# Fitting a helical minibinder to the phenylalanine loops of a LiaF-like domain

Phenylalanine is the signature residue of this site. Its flat, oily ring appears in loop after loop, next to strands rich in small residues such as glycine, serine and threonine. The target is a cell wall-active antibiotics response LiaF-like C-terminal domain-containing protein from a termite gut metagenome, and the sequence may cover just one domain of it.

Target sequence: MVHSEVTFGAVKQIVVDPIFKGADIKTTFGSTLIDLRRTSLENPETYIDVESTFSSIELFVPNTWMVVSKANADFGGIDDKRFHSGFIEIDNSRKVIIRGKLVFSGLEIKN

The binder is a 76-residue miniprotein with three helices.

Starting sequence: SNNNAVGLEVGAEGVIEIFRRLTGERLEIDYEVGEDEEETLDHIEEMLEEIYEEYKDDPDIAEAASVALKVVRKMQ

Predicted complex (target, then binder):
């Protein structure tokens, strides 16, 4: 389980666990970068819980992962900027679900 | 000593950058950084109050400033 919390600062975390079991991210007046490109999904649903205020969050996520946004956003949002070529097949059997609240915050998903 | 001074500046500057964009780069208010989080939050609150008063006839900007003030005040 990944835990990241920062206030007035910046955090960068590269996840190397064999299986990604979810994340709890709290960023306030700062920035957080989480790199998931070296881990894998095992469960049908894996949760990323976000509390972000006046912040930016970058998630580096394999483009084969299905990511679903269920977070509430006010003056901000979640933008999936991953490149998918026509031959990249997204695995719909294993989802990452982003939940929580973003206020004056952006979350970008990149590969 | 002040081992998170960069974080305080990034946080305060981030707020004014958001409102500079919302006002079409017309915001003339400047930000201030305190010696710690509490003092920097006080400065951010003061800046947001100035934005609210200056733009209270613009409903979108006034709402944004009001929401931002609620957030900052909860942290104090």
């Amino acid at each position: 389980m990944v835990h990241s919390e920062v206030t007035f600062g910046a955090v960068k975390q590269i996840v190397v666990d064999p299986i990604f079991k979810g994340a709890d991210i709290k960023t306030t007046f700062g920035s957080t970068l989480i790199d998931l490109r070296r881990t894998s999904l095992e469960n049908p649903e894996t949760y990323i819980d976000v509390e972000s205020t006046f912040s930016s969050i970058e998630l580096f996520v394999p483009n084969t992962w299905m990511v679903v946004s269920k977070a509430n956003a006010d003056f901000g949002g979640i933008d999936d900027k991953r490149f998918h070529s026509g031959f990249i097949e997204i695995d719909n059997s294993r989802k990452v679900i982003i939940r929580g609240k973003l206020v004056f915050s952006g979350l970008e998903i990149k590969n | 000593s002040n081992n998170n001074a960069v974080g305080l500046e990034v946080g305060a500057e981030g707020v004014i950058e958001i409102f500079r964009r919302l006002t079409g780069e017309r915001l003339e208010i400047d930000y201030e950084v305190g010696e710690d989080e509490e003092e920097t939050l006080d400065h951010i609150e003061e800046m947001l109050e100035e934005i609210y008063e200056e733009y209270k006839d613009d409903p979108d900007i006034a709402e944004a400033a009001s929401v931002a003030l609620k957030v900052v005040r909860k942290m104090q």

All structures here are computed, and every verdict on binding is a prediction drawn from a modeled interface, with nothing measured. Each trial makes its substitutions in the baseline, the best design so far, and is compared with it.

## G14M

The binder's Gly14 sits in helix 1 and has no contacts to describe, since the starting design lacks a reliable pose on the target. What does methionine do here?

The variant is predicted to bind better and becomes the baseline. A defined pose appears, with Met14 against the target's Ser56, Phe104 and Ser105. Methionine probably helps by supplying a flexible nonpolar side chain where glycine has none, and it also favors a helix more than glycine does.

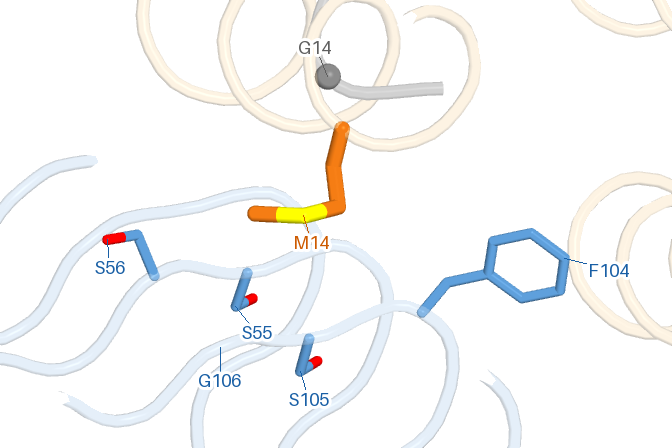
G14M, with the old binder laid onto the new pose, shows the old residue in gray, the new in orange and the target's Ser55, Ser56, Phe104, Ser105 and Gly106 in blue. Dashes in these pictures mark polar contacts in a single prediction; the text counts only contacts that most of the models share.

## N4V

Asn4, early in helix 1, rests against the target's Phe8. How does nonpolar valine compare?

Predicted binding is about the same, so the baseline stays. Val4 keeps the Phe8 contact, the binder's Asn3 gains a backbone hydrogen bond with the target's Gly9, and Met14 trades the target's Ser56 for Ser55. These adjustments bring no evident net benefit.

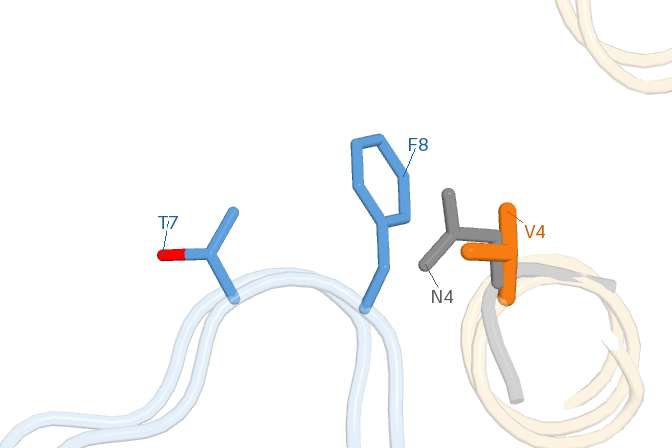
N4V beside the target's Thr7 and Phe8.

## V72I

In helix 3, Val72 lies against the target's Phe54. What happens when it grows by one carbon to isoleucine?

The prediction hardly moves, and the substitution is set aside. Ile72 meets the target's Phe29 instead, while the binder's Met14 and Val67 lose the target's Ser56 and Phe104, respectively. Exchanging one ring for another seems to gain nothing.

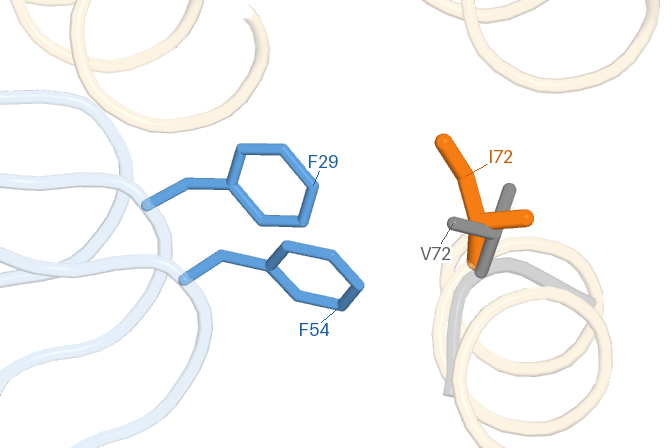
V72I with the target's Phe29 and Phe54.

## I18Y/A68P

Ile18 in helix 1 touches the target's Phe75 and Phe104, and Ala68 in helix 3 touches Phe54 and Phe104. How do tyrosine and proline fare in their places?

The pair is predicted to bind far worse, with no reliable pose, and is discarded. Proline can disrupt a helix, and tyrosine brings bulk and a hydroxyl into an oily patch. Either could be responsible.

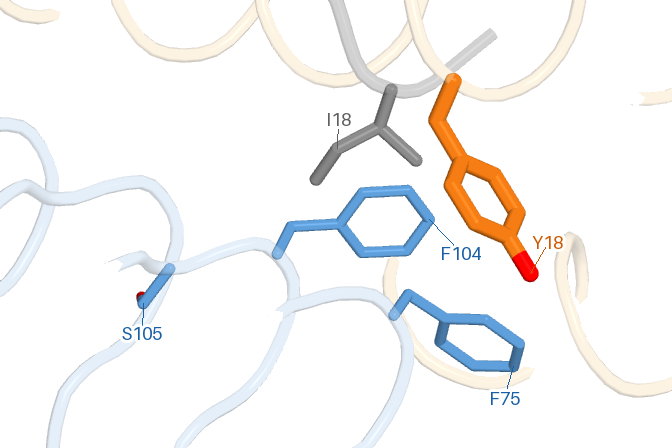
I18Y near the target's Phe75, Phe104 and Ser105.

## L41V/E63L

Leu41 in helix 2 only grazes the target's Phe29, as Glu63 in helix 3 does Phe75. What comes of shortening the first and making the second nonpolar?

The result is a predicted loss, and the baseline stands. The variant has no dependable pose. Such faint original contacts do not explain this, and the trial cannot separate the two substitutions.

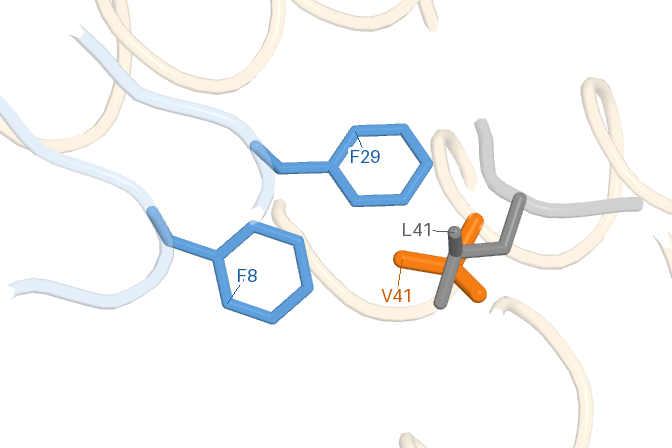
L41V alongside the target's Phe8 and Phe29.

## A12M/V67G

Ala12 in helix 1 brushes the target's Phe29, while Val67 in helix 3 sits against Phe75 and Phe104. What if the first grows to methionine and the second shrinks to glycine?

This combination is predicted to impair binding severely and is dropped. No clear pose remains. Glycine removes a nonpolar side chain and may loosen the helix, but crowding by Met12 is also possible.

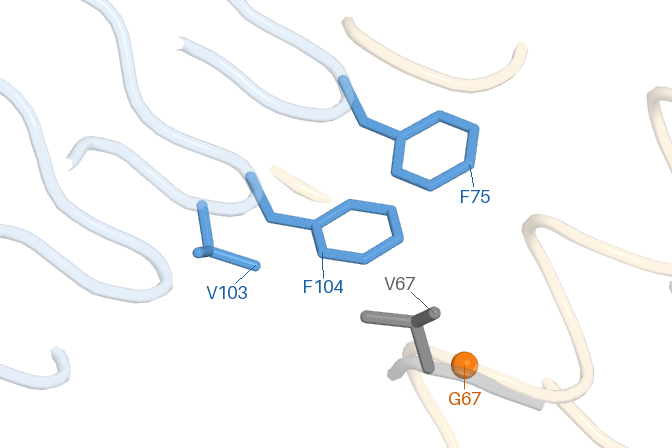
V67G with the target's Phe75, Val103 and Phe104.

## F19Q

The binder's Phe19, in helix 1, leans on the target's Phe104. How does polar glutamine behave in that spot?

A large predicted loss follows, so Phe19 stays. The variant has no settled pose. An amide is probably a poor replacement for a ring that covers another ring, and Phe19 may also support the binder's own fold.

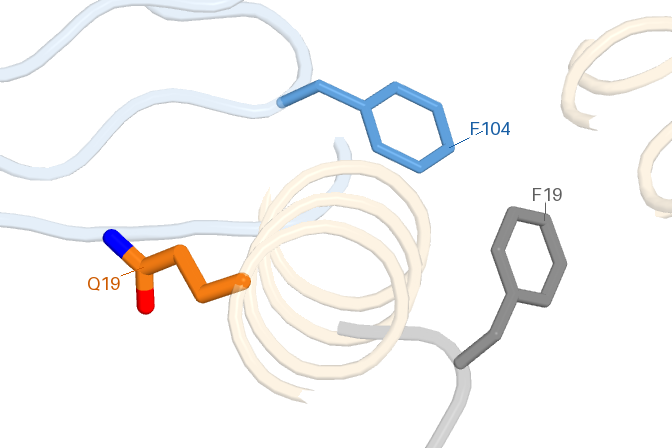
F19Q, laid onto the earlier design's pose, next to the target's Phe104.

## I18F/V71S

Ile18 contacts the target's Phe75 and Phe104, and Val71 in helix 3 contacts Thr53 and Phe54. What is the effect of a ring at the first position and a small polar group at the second?

The variant is predicted to bind worse and is not kept. Its pose shifts: Phe18 now meets the target's Phe54, Phe104 and Ser105, while Ser71 only skims Thr28 and Phe29.

The binder's Val15, Leu41 and Ile44 gain contacts with target rings, but Asn4, Leu8 and Val10 lose the target's Phe8, Phe29 and Gly30, respectively. The new arrangement appears to be a poorer fit overall.

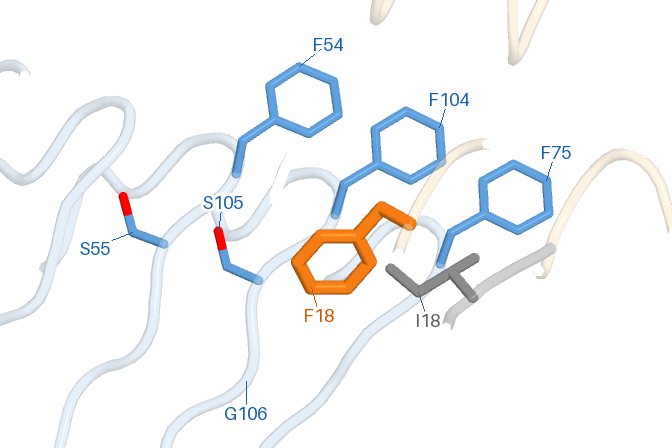
I18F among the target's Phe54, Phe75, Phe104 and Ser105.

## E63L

Glu63 makes only a glancing contact with the target's Phe75. What does leucine do here without an accompanying change at position 41?

On its own it is predicted to bind much worse, with no reliable pose, and Glu63 is retained. This substitution could therefore account for the earlier L41V/E63L loss. The contacts do not say why, though nonpolar character near a ring is evidently not enough.

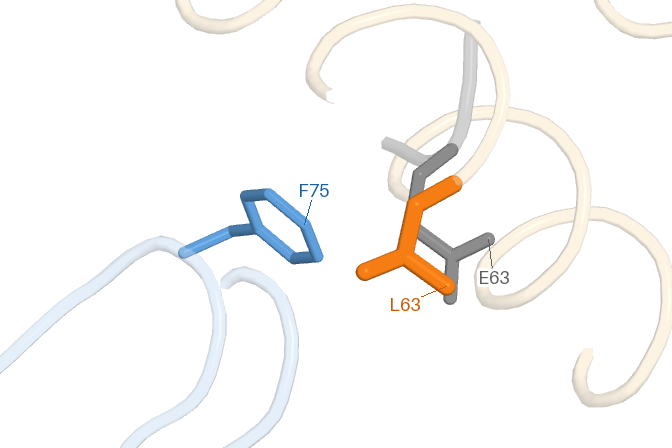
E63L beside the target's Phe75.

## L8F/M14G

In helix 1, Leu8 lies against the target's Phe8 and Phe29, and Met14 against Ser56, Phe104 and Ser105. What follows from making position 8 aromatic while returning position 14 to glycine?

Predicted binding falls steeply, the pose becomes uncertain, and the baseline holds. Undoing G14M is a plausible cause, since the starting design also has glycine there and lacks a pose. The effect of L8F itself is unknown.

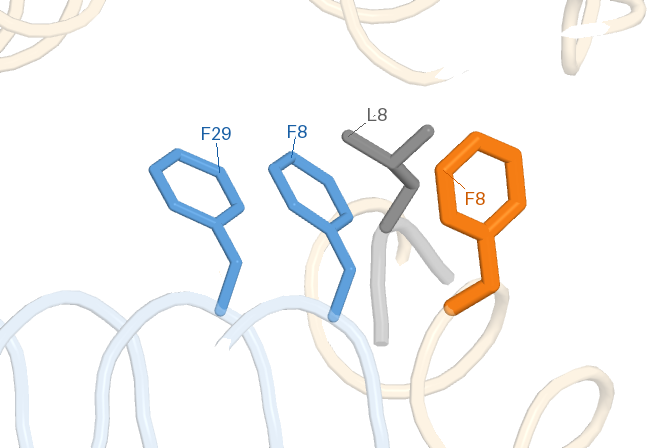
L8F at the target's Phe8 and Phe29.

## G7N/E37D

Gly7 in helix 1 lightly touches the target's Phe8, Gly9, Phe29 and Gly30, and Glu37 in helix 2 grazes Phe8. How are asparagine and aspartate received?

Together they give a large predicted loss and are left behind. No dependable pose emerges. Gly7 may allow a close approach that asparagine obstructs, although a contribution from E37D cannot be excluded.

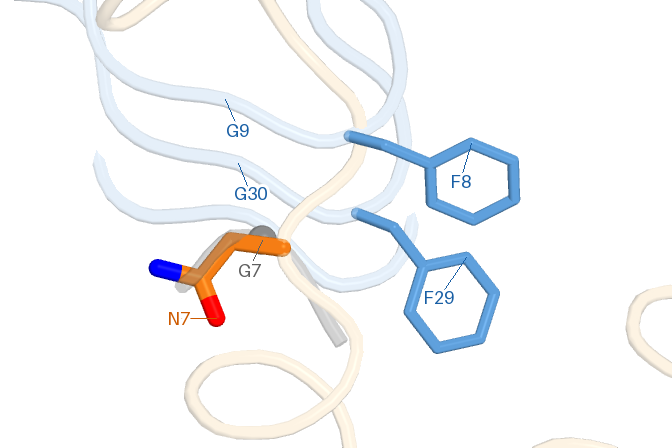
G7N, laid onto the earlier design's pose, by the target's Phe8, Gly9, Phe29 and Gly30.

## V71S

Val71 rests on the target's Thr53 and Phe54. What does serine do when Ile18 is left in place?

It is predicted to impair binding, so valine stays. The variant has no clear pose, likely because serine offers too little nonpolar surface to cover the ring. The loss with I18F/V71S therefore need not have come from I18F.

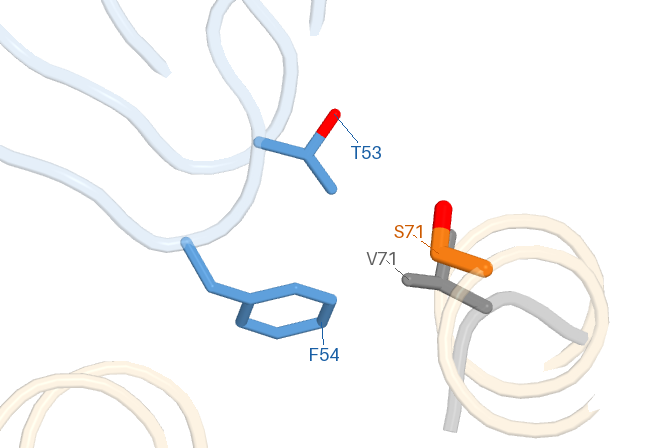
V71S facing the target's Thr53 and Phe54.

## V10A/I18M

Val10 in helix 1 covers the target's Gly30, and Ile18 touches Phe75 and Phe104. How does the binder respond to alanine and methionine at these positions?

It is predicted to bind far worse, without a settled pose, and neither substitution is kept. Both remove a branched side chain. Alanine may fall short of the target strand, or flexible methionine may fit the rings less snugly.

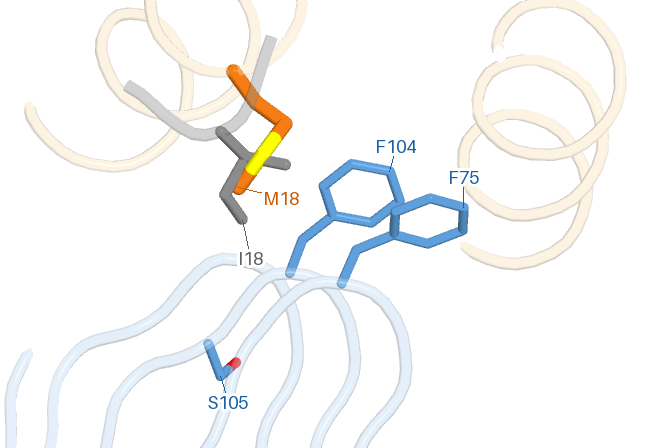
I18M near the target's Phe75, Phe104 and Ser105.

## V15I

Val15, in helix 1, sits against the target's Phe54. What difference does isoleucine make?

The variant is predicted to bind better and takes over as the baseline. Ile15 keeps Phe54, while in helix 2 Leu41 now packs against the target's Phe8 and Phe29, and Ile44 against Phe29. The binder's Val67 loses the target's Phe104. The extra carbon may reseat the binder slightly, drawing helix 2 into the interface.

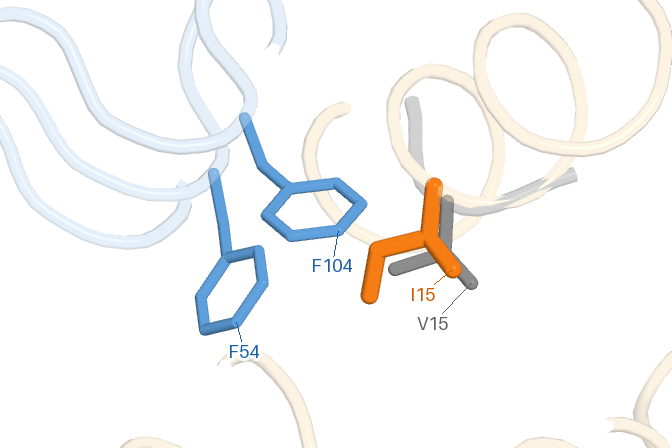
V15I with the target's Phe54 and Phe104.

## N4I/V10I

Asn4 touches the target's Phe8, and in this baseline Val10 spans Gly30 and Ser31. What happens with isoleucine at both helix 1 positions?

This is a predicted gain, and both substitutions enter the baseline. Each keeps its predecessor's partners, while Leu41 loses the target's Phe8. Larger nonpolar side chains may cover the same surface more fully, but neither can take sole credit. The neutral N4V result suggests that simply removing the amide is insufficient.

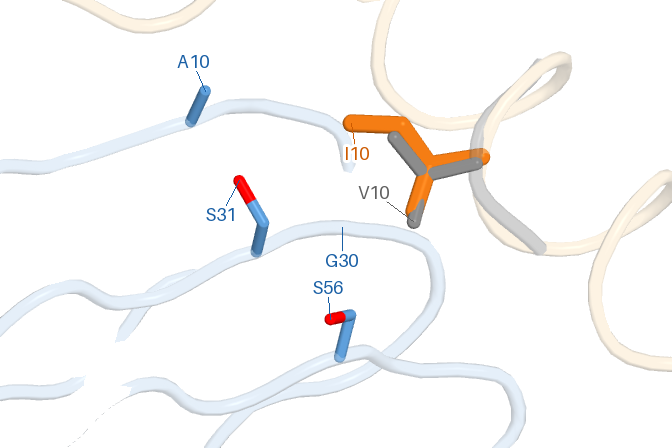
V10I over the target's Ala10, Gly30, Ser31 and Ser56.

## I61V

Ile61 in helix 3 has no lasting contact with the target. Does trimming it to valine matter?

Predicted binding is essentially unchanged, and the baseline keeps isoleucine. Val61 also stays clear of the target, as might be expected for a conservative change away from the interface.

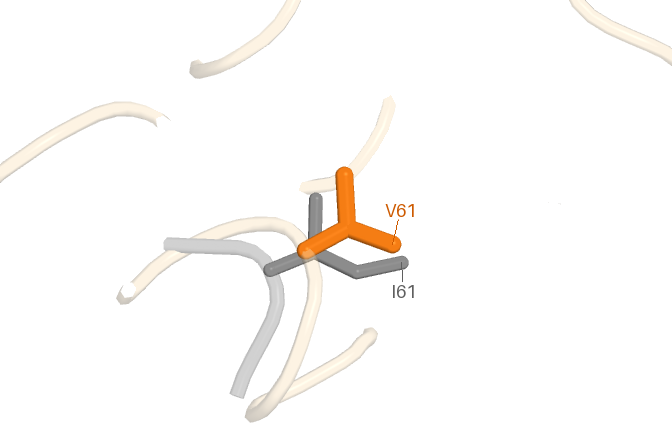
I61V, with no target residue close enough to draw.

## L8E/I18A

Leu8 contacts the target's Phe8 and Phe29, and Ile18 contacts Phe75 and Phe104. What do glutamate and alanine make of these positions?

The pair is predicted to impair binding greatly and is not adopted. There is no longer a reliable pose. A charge against nonpolar rings and a gap left by alanine are both plausible causes.

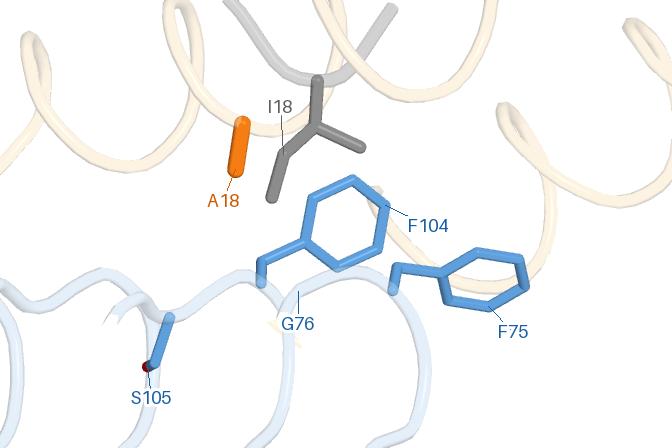
I18A, laid onto the earlier design's pose, near the target's Phe75, Gly76, Phe104 and Ser105.

## H43S

His43 in helix 2 makes no consistent contact with the target. What changes with serine?

The variant is predicted to bind about as well, leaving the baseline in place. Ser43 does not engage the target either, which probably explains the indifference.

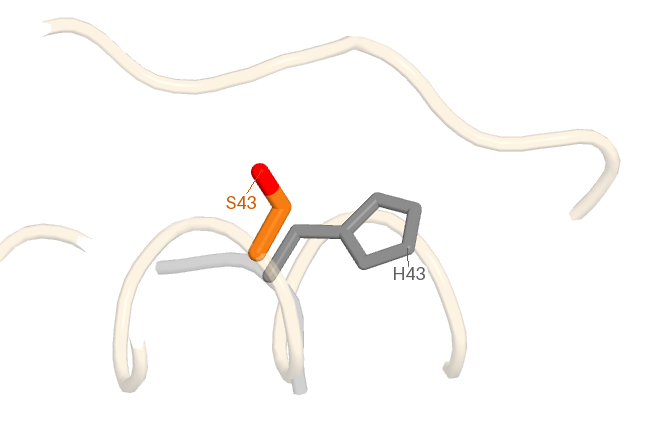
H43S, with no target residue near enough to show.

## D42S/V71I

Asp42 in helix 2 has no regular target partner, and Val71 touches the target's Phe54 in this baseline. How do serine and isoleucine work together?

They are predicted to improve binding and are carried forward. Ile71 reaches the target's Thr53 as well as Phe54, Ser42 remains out of contact, and Met14 loses the target's Phe104. Fuller packing at position 71 would fit the loss seen with serine there, but D42S may contribute indirectly.

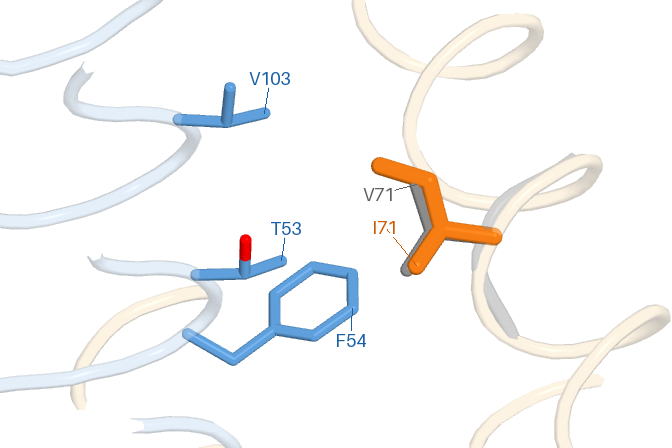
V71I beside the target's Thr53, Phe54 and Val103.

## The assembled design

The best design overall carries N4I/V10I/G14M/V15I/D42S/V71I. It is predicted to bind far better than the start, with a confidently modeled interface.

Final sequence: SNNIAVGLEIGAEMIIEIFRRLTGERLEIDYEVGEDEEETLSHIEEMLEEIYEEYKDDPDIAEAASVALKIVRKMQ

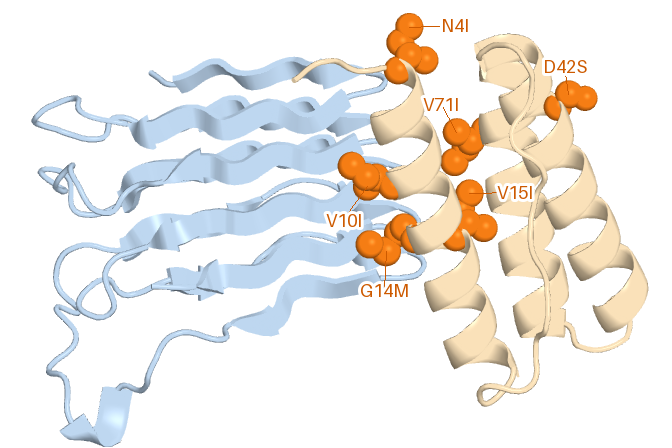
The whole final complex, with the target in pale blue, the binder in pale orange and side chains that differ from the start as orange spheres.

## What this target wants from a binder

The predictions favor a broad nonpolar face over the target's five loop phenylalanines. On helix 1, Ile4 and Leu8 cover the target's Phe8, with Leu8 also reaching Phe29. Ile15 meets Phe54, Ile18 meets Phe75 and Phe104, and the binder's aromatic Phe19 adds to the cover on Phe104.

Helix 2 contributes Leu41 and Ile44 against the target's Phe29. On helix 3, Ala64 and Val67 meet the target's Phe75, Ala68 meets Phe54 and Phe104, Ile71 and Val72 meet Phe54, and Met75 reaches Phe8, Thr28 and Phe29.

Over the small strand residues, the predictions favor side chains with reach: the binder's Met14 on the target's Ser56 and Ser105, and Ile10 on Gly30 and Ser31. The binder's Ser1 adds a backbone hydrogen bond to the target's Ala10.

Met14 and Ile15 have the clearest support, since each gives a predicted gain alone. Isoleucines at 4, 10 and 71 help only as parts of pairs, as far as these trials show. Extra bulk at 72 is neutral, as are the changes at 43 and 61, away from the interface.

The clearest things to avoid are glycine at 14, glutamine at 19, serine at 71 and leucine in place of Glu63. Paired trials also counsel caution about enlarging Gly7, charging position 8, shrinking Val10, replacing Ile18, or putting glycine or proline into helix 3. Overall, the predictions favor intact helices and modest additions of nonpolar surface where the binder already faces the target.